# Point mutations in a minibinder against a DUF6438 domain-containing protein

The target is a DUF6438 domain-containing protein from Candidatus Nitrososphaera gargensis.

Target sequence: MCPGACPDYSVFVYGDGRIVYEGRRYVAVKGRREGRILGTRVKQLLDQFYKANYFSLKDRYDAIATDGAITKTSIFADGKTKEVVNCYPSQAPEELYQLEKMIDEISQSGRWVRDQAGQPVLRA

Starting binder sequence: HFHIIIRRGKRTQKEKFVNLTNSGKQLIEEARQGKDLKLRQELFAQIMIQAEKNFADDKEKMDEFYKLESEFMAAVAAN

The two are predicted to dock like this:
Amino acid sequence: MCPGACPDYSVFVYGDGRIVYEGRRYVAVKGRREGRILGTRVKQLLDQFYKANYFSLKDRYDAIATDGAITKTSIFADGKTKEVVNCYPSQAPEELYQLEKMIDEISQSGRWVRDQAGQPVLRA
Amino acid sequence: HFHIIIRRGKRTQKEKFVNLTNSGKQLIEEARQGKDLKLRQELFAQIMIQAEKNFADDKEKMDEFYKLESEFMAAVAAN
Repeated sequence: MCPGACPDYSVFVYGDGRIVYEGRRYVAVKGRREGRILGTRVKQLLDQFYKANYFSLKDRYDAIATDGAITKTSIFADGKTKEVVNCYPSQAPEELYQLEKMIDEISQSGRWVRDQAGQPVLRA
Repeated sequence: HFHIIIRRGKRTQKEKFVNLTNSGKQLIEEARQGKDLKLRQELFAQIMIQAEKNFADDKEKMDEFYKLESEFMAAVAAN
């Protein structure tokens, strides 16, 4: 997880392949950055949402511990919208955790979140 | 149009409040059903510990937690 130094950021992935990153705290790059990915990677990501049965997930996976990380995912597709809040550690299905990881992998958010050595940033 | 958002970070005070109150409401419902009351009592005590840790200086939020605690104790007593 992120003991004391959780990366705080958002990533937006658009259907045309545009990526928008907003870094807030414990990230190498603070502020807004933009990138692009191929349309095939966007489709790959959408397919993962359907593989995860995303629209049938609970809206929230809560935990009693309050010092853990939180991840919120949202999708707007095919006239539908859904948001899932995952409060770590949770009993969310493994497919949700894999989806969260894939969003970061496909968007290549690590280039902004982690330092030049690929390590977590420990300063706010 | 299509888009996806992911937000990662630490919970805000609002998110902690929602997370804890929802967890408390779930334990109240489980207690009403008579499920493992000793375990549920232990878990609810942990909710109150986390509530004080985060909201001790916020009377309105602490009053909400005390209200939930009263509901939980009533649910336990009914079983």

Nothing here was tested at the bench; all structures and effects on binding are model predictions.

Trial 1. I6N alters the binder's strand, where I6 forms a backbone hydrogen bond with target V11 and nestles among target V11, T71, T73, E100 and I103. The modeled mutation appears to impair binding relative to the starting design, which remains the current lead. N6 keeps the backbone bond but otherwise touches only I103. A polar amide probably fills this largely nonpolar site poorly.

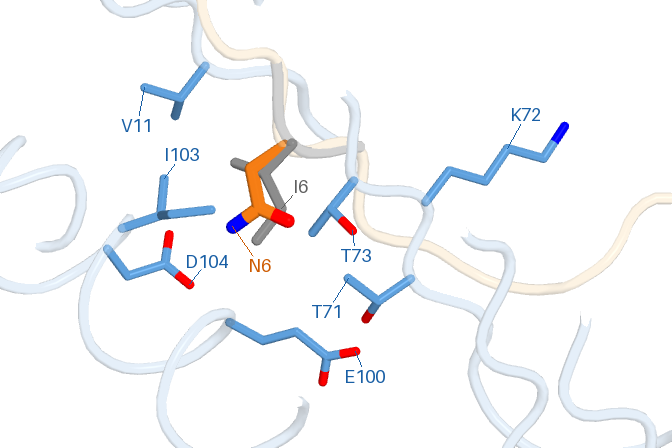
Binder mutation I6N near target V11, T71, T73, E100 and I103, with the old side chain gray, the new one orange and target residues blue. Only one of the repeated predictions is pictured each time, with dashes for its possible hydrogen bonds; the text follows the consensus of the predictions, so the two can differ.

Trial 2. R7Q replaces a strand residue whose contact is a backbone hydrogen bond with target K72. If the binder takes on this mutation, its engagement will likely be preserved, and the current lead stands. Q7 makes the same bond, which suggests that the arginine side chain adds little.

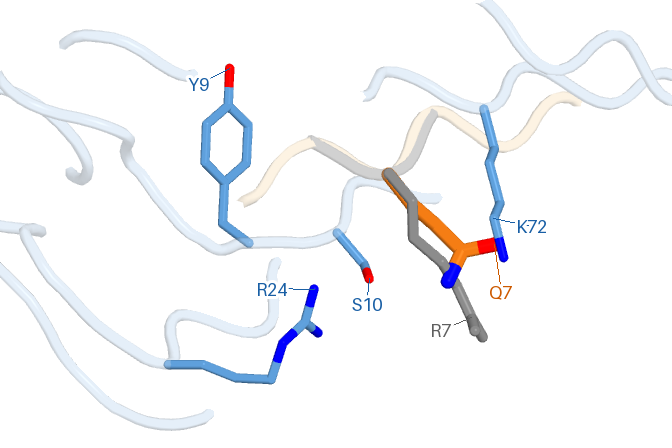
Binder mutation R7Q with target Y9, S10, R24 and K72.

Trial 3. K10Q changes a lysine that lies against target G4 and C6. The model expects binding to hold, so the current lead is retained. Q10 reaches the same residues, apparently without needing a positive charge.

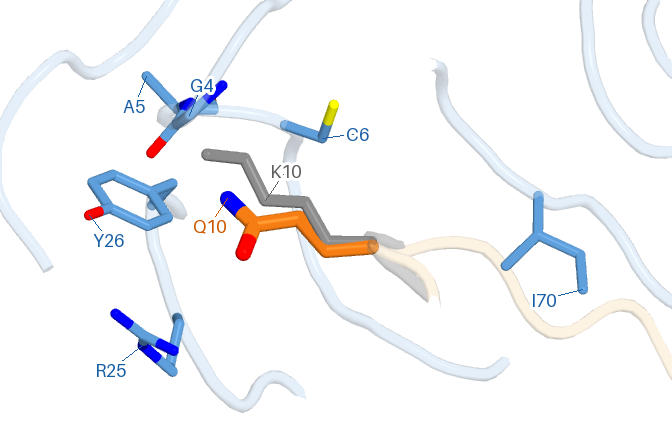
Binder mutation K10Q beside target G4, A5 and C6.

Trial 4. N54D affects the binder's second helix, where N54 hydrogen-bonds to target T66. The mutation leaves predicted binding about as it is and is not adopted. D54 only grazes T66, so that hydrogen bond seems dispensable.

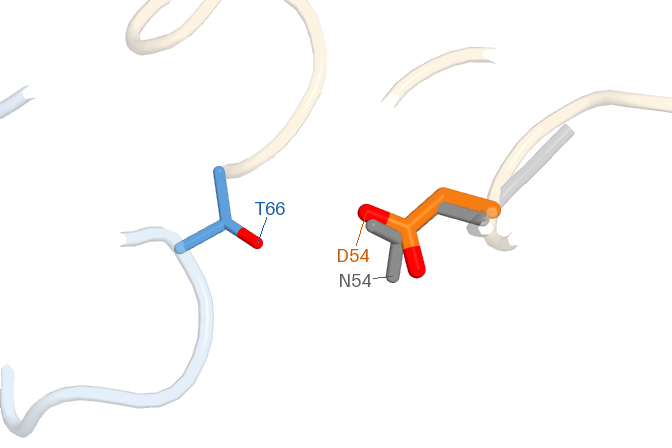
Binder mutation N54D with target T66.

Trial 5. E15Y falls in the first helix, where E15 touches target I70 and K72 and forms a salt bridge with the latter. As modeled, it appears to impair binding severely, and the current lead stays. The variant cannot be placed reliably on the target, so its contacts are unknown. Losing the charge that pairs with K72 is a plausible cause.

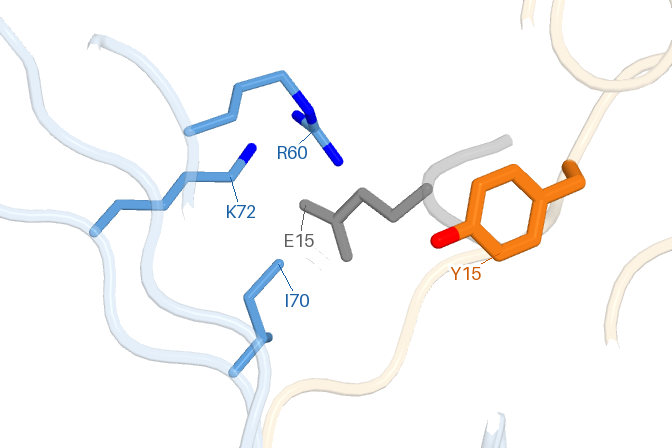
Binder mutation E15Y, overlaid on the earlier design's pose, with target R60, I70 and K72.

Trial 6. E15P puts proline in place of the same glutamate, the partner of target I70 and K72. Engagement will likely be impaired, and the mutation is dropped. In the altered pose, P15 meets target A65 and the salt bridge is gone. Binder K16 loses target T66, and binder N19 loses target D62 and A63. New contacts, including binder R7 with target R24 and binder L43 with target P89, seem not to compensate. The missing charge is again a likely factor.

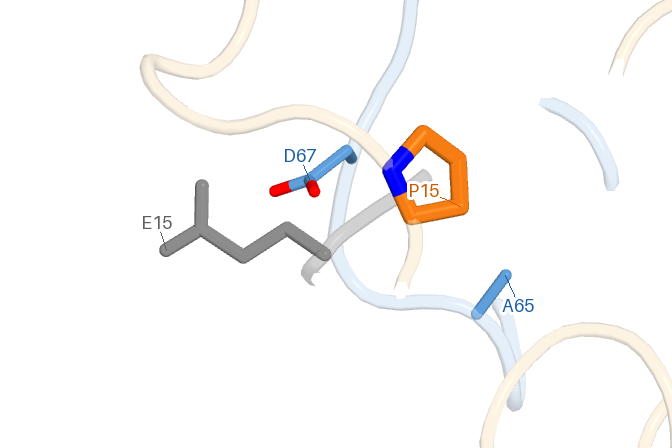
Binder mutation E15P, with the old binder overlaid on the new pose, near target A65 and D67.

Trial 7. Q46L changes a second-helix residue that only brushes target I64. The model expects binding to hold, and the current lead is kept. L46 makes equally little contact, probably sitting too far out for its nonpolar surface to help.

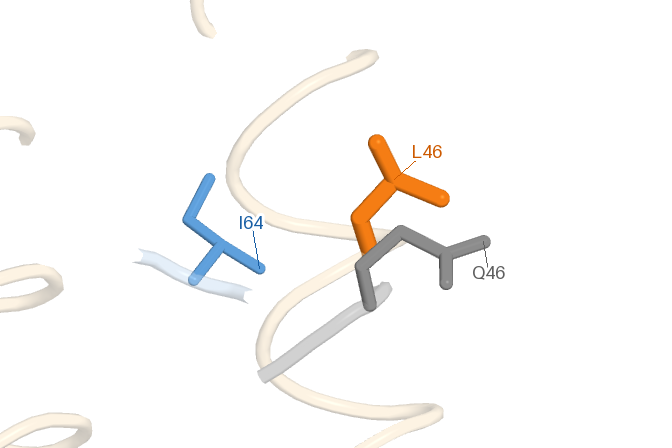
Binder mutation Q46L with target I64.

Trial 8. R7M returns to the residue whose backbone bonds to target K72. Predicted binding is essentially unchanged, as is the current lead. M7 retains the bond, while binder N19 adds contact with target A63 and binder I5 loses target F76. Together with R7Q, this suggests that position 7 contributes through its main chain.

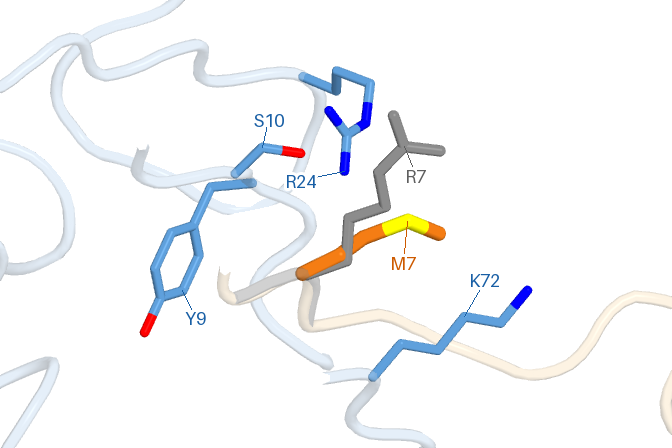
Binder mutation R7M with target Y9, S10, R24 and K72.

Trial 9. R11Y alters the loop after the binder's strand. R11 hydrogen-bonds to the backbone of target A65, G68 and Y88, and rests against target T66, G68, I70 and C87. The modeled mutation appears to leave binding unaffected and is not carried forward. Y11 keeps the Y88 bond and spreads over A65, T66, G68, A69, I70 and C87, while binder N19 gains a hydrogen bond to the A65 backbone. The broader contact may simply offset the bonds lost.

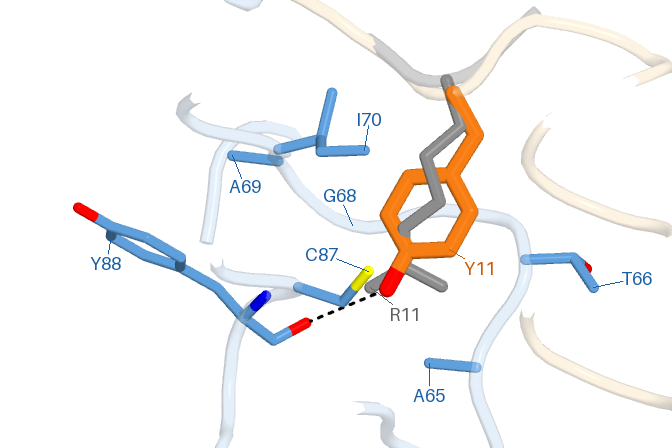
Binder mutation R11Y with target A65, T66, G68, A69, I70, C87 and Y88.

Trial 10. R11M replaces the same arginine, with its bonds to the backbone of target A65, G68 and Y88. With methionine here, engagement will likely be enhanced, and this variant becomes the current lead. M11 touches only target I70 and C87. Binder N19 adds contact with target A63, and binder Q50 eases away from target T66. The contacts alone do not explain the gain. A flexible nonpolar chain may suit I70 and C87 without the cost of partly burying arginine's charge or tyrosine's hydroxyl.

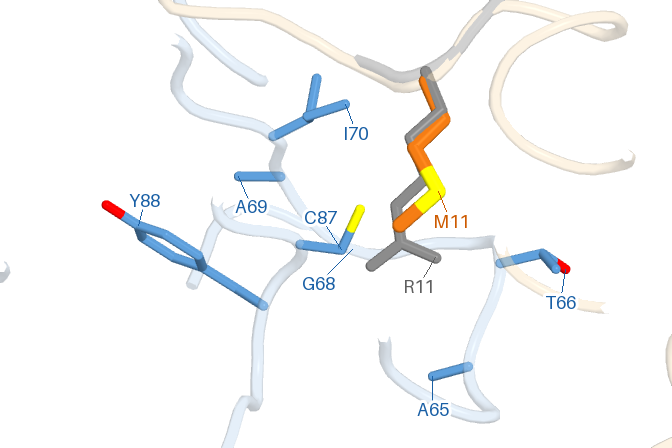
Binder mutation R11M with target A65, T66, G68, I70, C87 and Y88.

Trial 11. R8L changes a strand residue that pairs with the backbone of target Y9. R8 also hydrogen-bonds to target Y9, T71, Y88 and the E100 backbone, and forms a salt bridge with target D104. The model expects binding to fall sharply, so the R11M design remains the current lead. No dependable binding geometry emerges. Leucine has neither the charge nor the side-chain donors for this network, which probably anchors the strand.

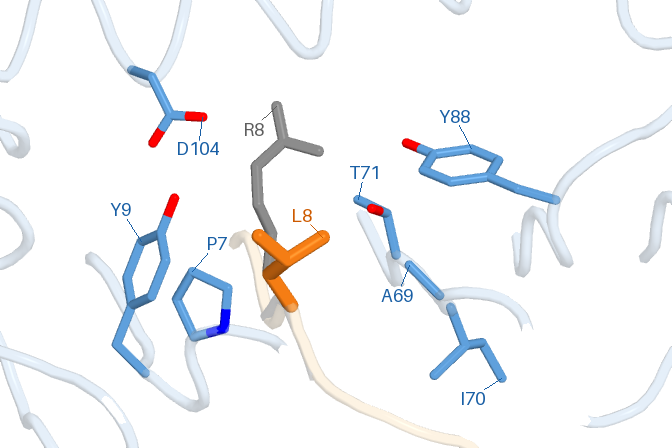
Binder mutation R8L with target Y9, T71, Y88 and D104.

Trial 12. I4Y enlarges a strand residue that bonds to the backbone of target V13 and sits among target L45, F49, I75 and I103. The mutation greatly weakens predicted binding and is set aside. Y4 keeps the backbone bond, adds contact with V13, V42 and L46, and hydrogen-bonds to the V42 backbone, but loses I103. Binder F2 meanwhile loses target L46 and I75. The ring probably overfills the pocket and crowds its neighbor.

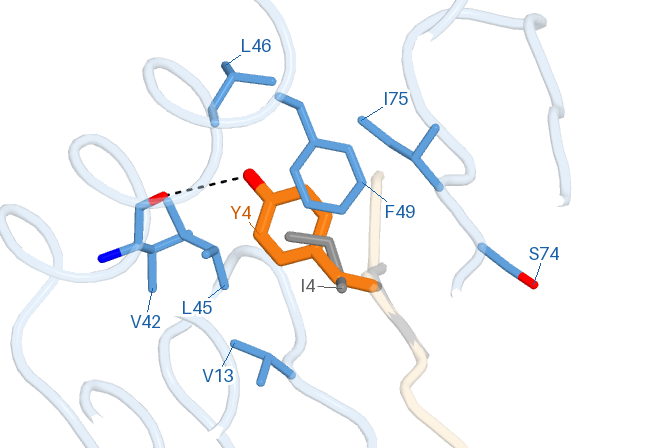
Binder mutation I4Y with target V13, V42, L45, L46, F49 and I75.

Trial 13. I4D places an acid at the same position, where isoleucine meets target L45, F49, I75 and I103. In the model this appears to impair binding severely, leaving the current lead in place. D4 keeps the backbone bond but touches only V13 and F49, and binder F2 loses target A77. Burying a charge here is probably costly. With I4Y, this suggests that the pocket selects for both size and nonpolar character.

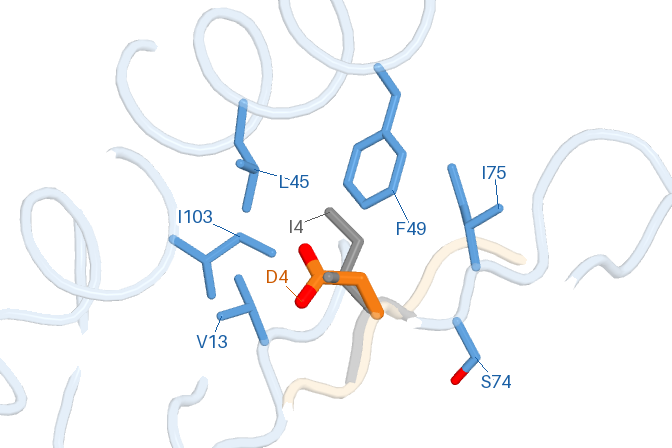
Binder mutation I4D with target V13, L45, F49, I75 and I103.

Trial 14. E15V substitutes valine for the glutamate that touches target I70 and pairs with target K72. Engagement will likely be strongly impaired, and the current lead stands. In the shifted pose V15 meets target T66, while binder K16 and N19 lose the same contacts as in E15P. Tyrosine, proline and valine differ widely in shape but all remove the charge, suggesting that the salt bridge positions this helix.

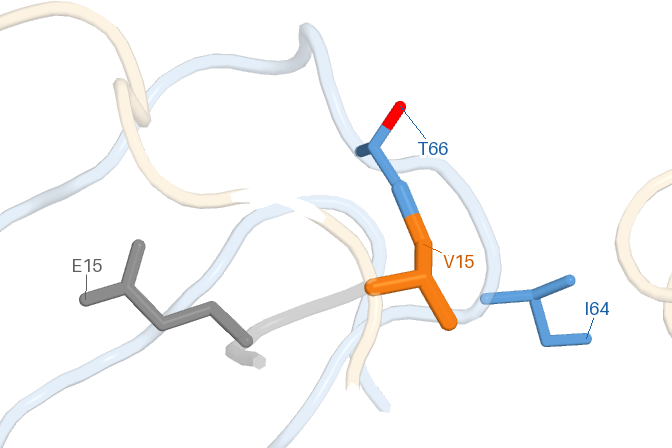
Binder mutation E15V, with the old binder overlaid on the new pose, near target I64 and T66.

Trial 15. L43S shortens a second-helix residue that leans on target I64. The model expects binding to hold, and the mutation is not kept. S43 scarcely reaches I64. Binder L20 and I47 also contact that residue, which may make the leucine redundant.

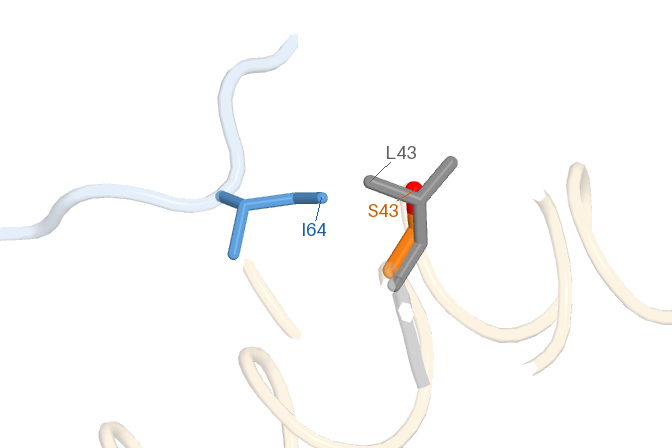
Binder mutation L43S with target I64.

Trial 16. N19S alters the first helix, where N19 touches target D62, A63 and C87 and hydrogen-bonds to the A63 backbone. The mutation strengthens predicted binding and joins R11M in the current lead. S19 retains only the bond to A63, while binder N22 now touches and hydrogen-bonds to target D62. The smaller side chain may let the helix settle against this target loop.

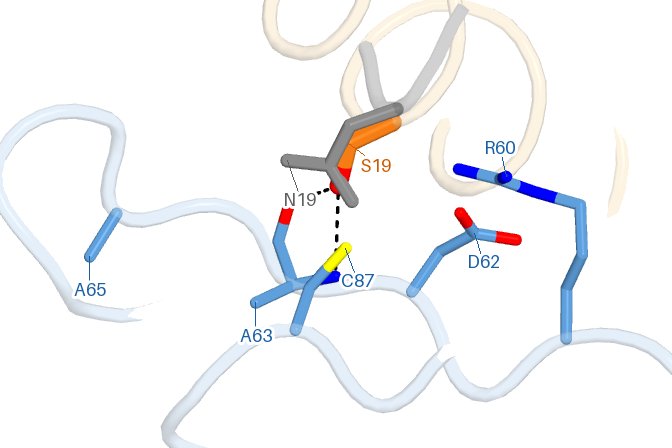
Binder mutation N19S with target R60, D62, A63, A65 and C87.

Trial 17. I6V trims the strand residue lodged among target V11, T71, T73, E100 and I103. The modeled mutation appears to leave binding unaffected, so the current lead keeps I6. V6 preserves the backbone bond and contacts with V11, T73 and I103, and binder R8 comes to rest against target E100. Compared with I6N, this suggests that a branched nonpolar side chain matters more than its exact length.

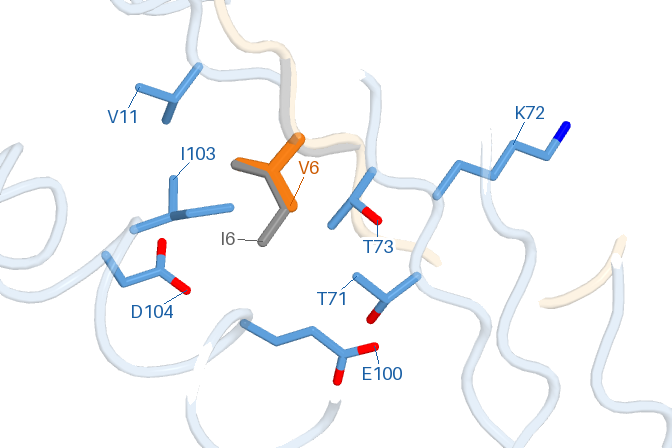
Binder mutation I6V with target V11, T71, T73, E100 and I103.

The best design overall carries R11M and N19S. It is predicted to bind far better than the starting design, and its interface is modeled with confidence.

Final binder sequence: HFHIIIRRGKMTQKEKFVSLTNSGKQLIEEARQGKDLKLRQELFAQIMIQAEKNFADDKEKMDEFYKLESEFMAAVAAN

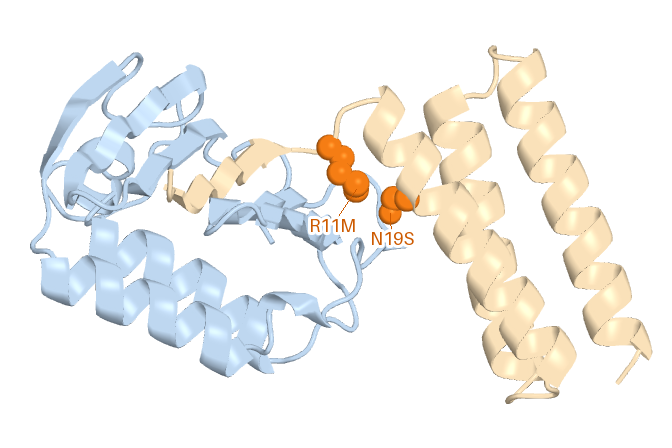
The final complex, with the target pale blue, the binder pale orange and side chains that differ from the start as orange spheres.

The predictions favor a binder strand that pairs along both edges, with target Y9, V11 and V13 on one side and target I70, K72, S74 and F76 on the other. Binder position 4 calls for a medium-sized nonpolar residue such as isoleucine, and position 6 for isoleucine or valine. Binder R8 and E15 appear to supply the key charges, opposite target D104 and K72 respectively. Methionine is favored at binder position 11, against target I70 and C87, and the small polar serine at position 19, beside target A63.

Binder positions 7, 10, 43, 46 and 54 tolerate the mutations tried, with no predicted gain. The predictions argue against a bulky ring or an acid at position 4, a polar amide at position 6, and removal of the charge at position 8 or 15. Extra contacts alone are a poor guide, since both retained mutations leave their own residue touching less of the target.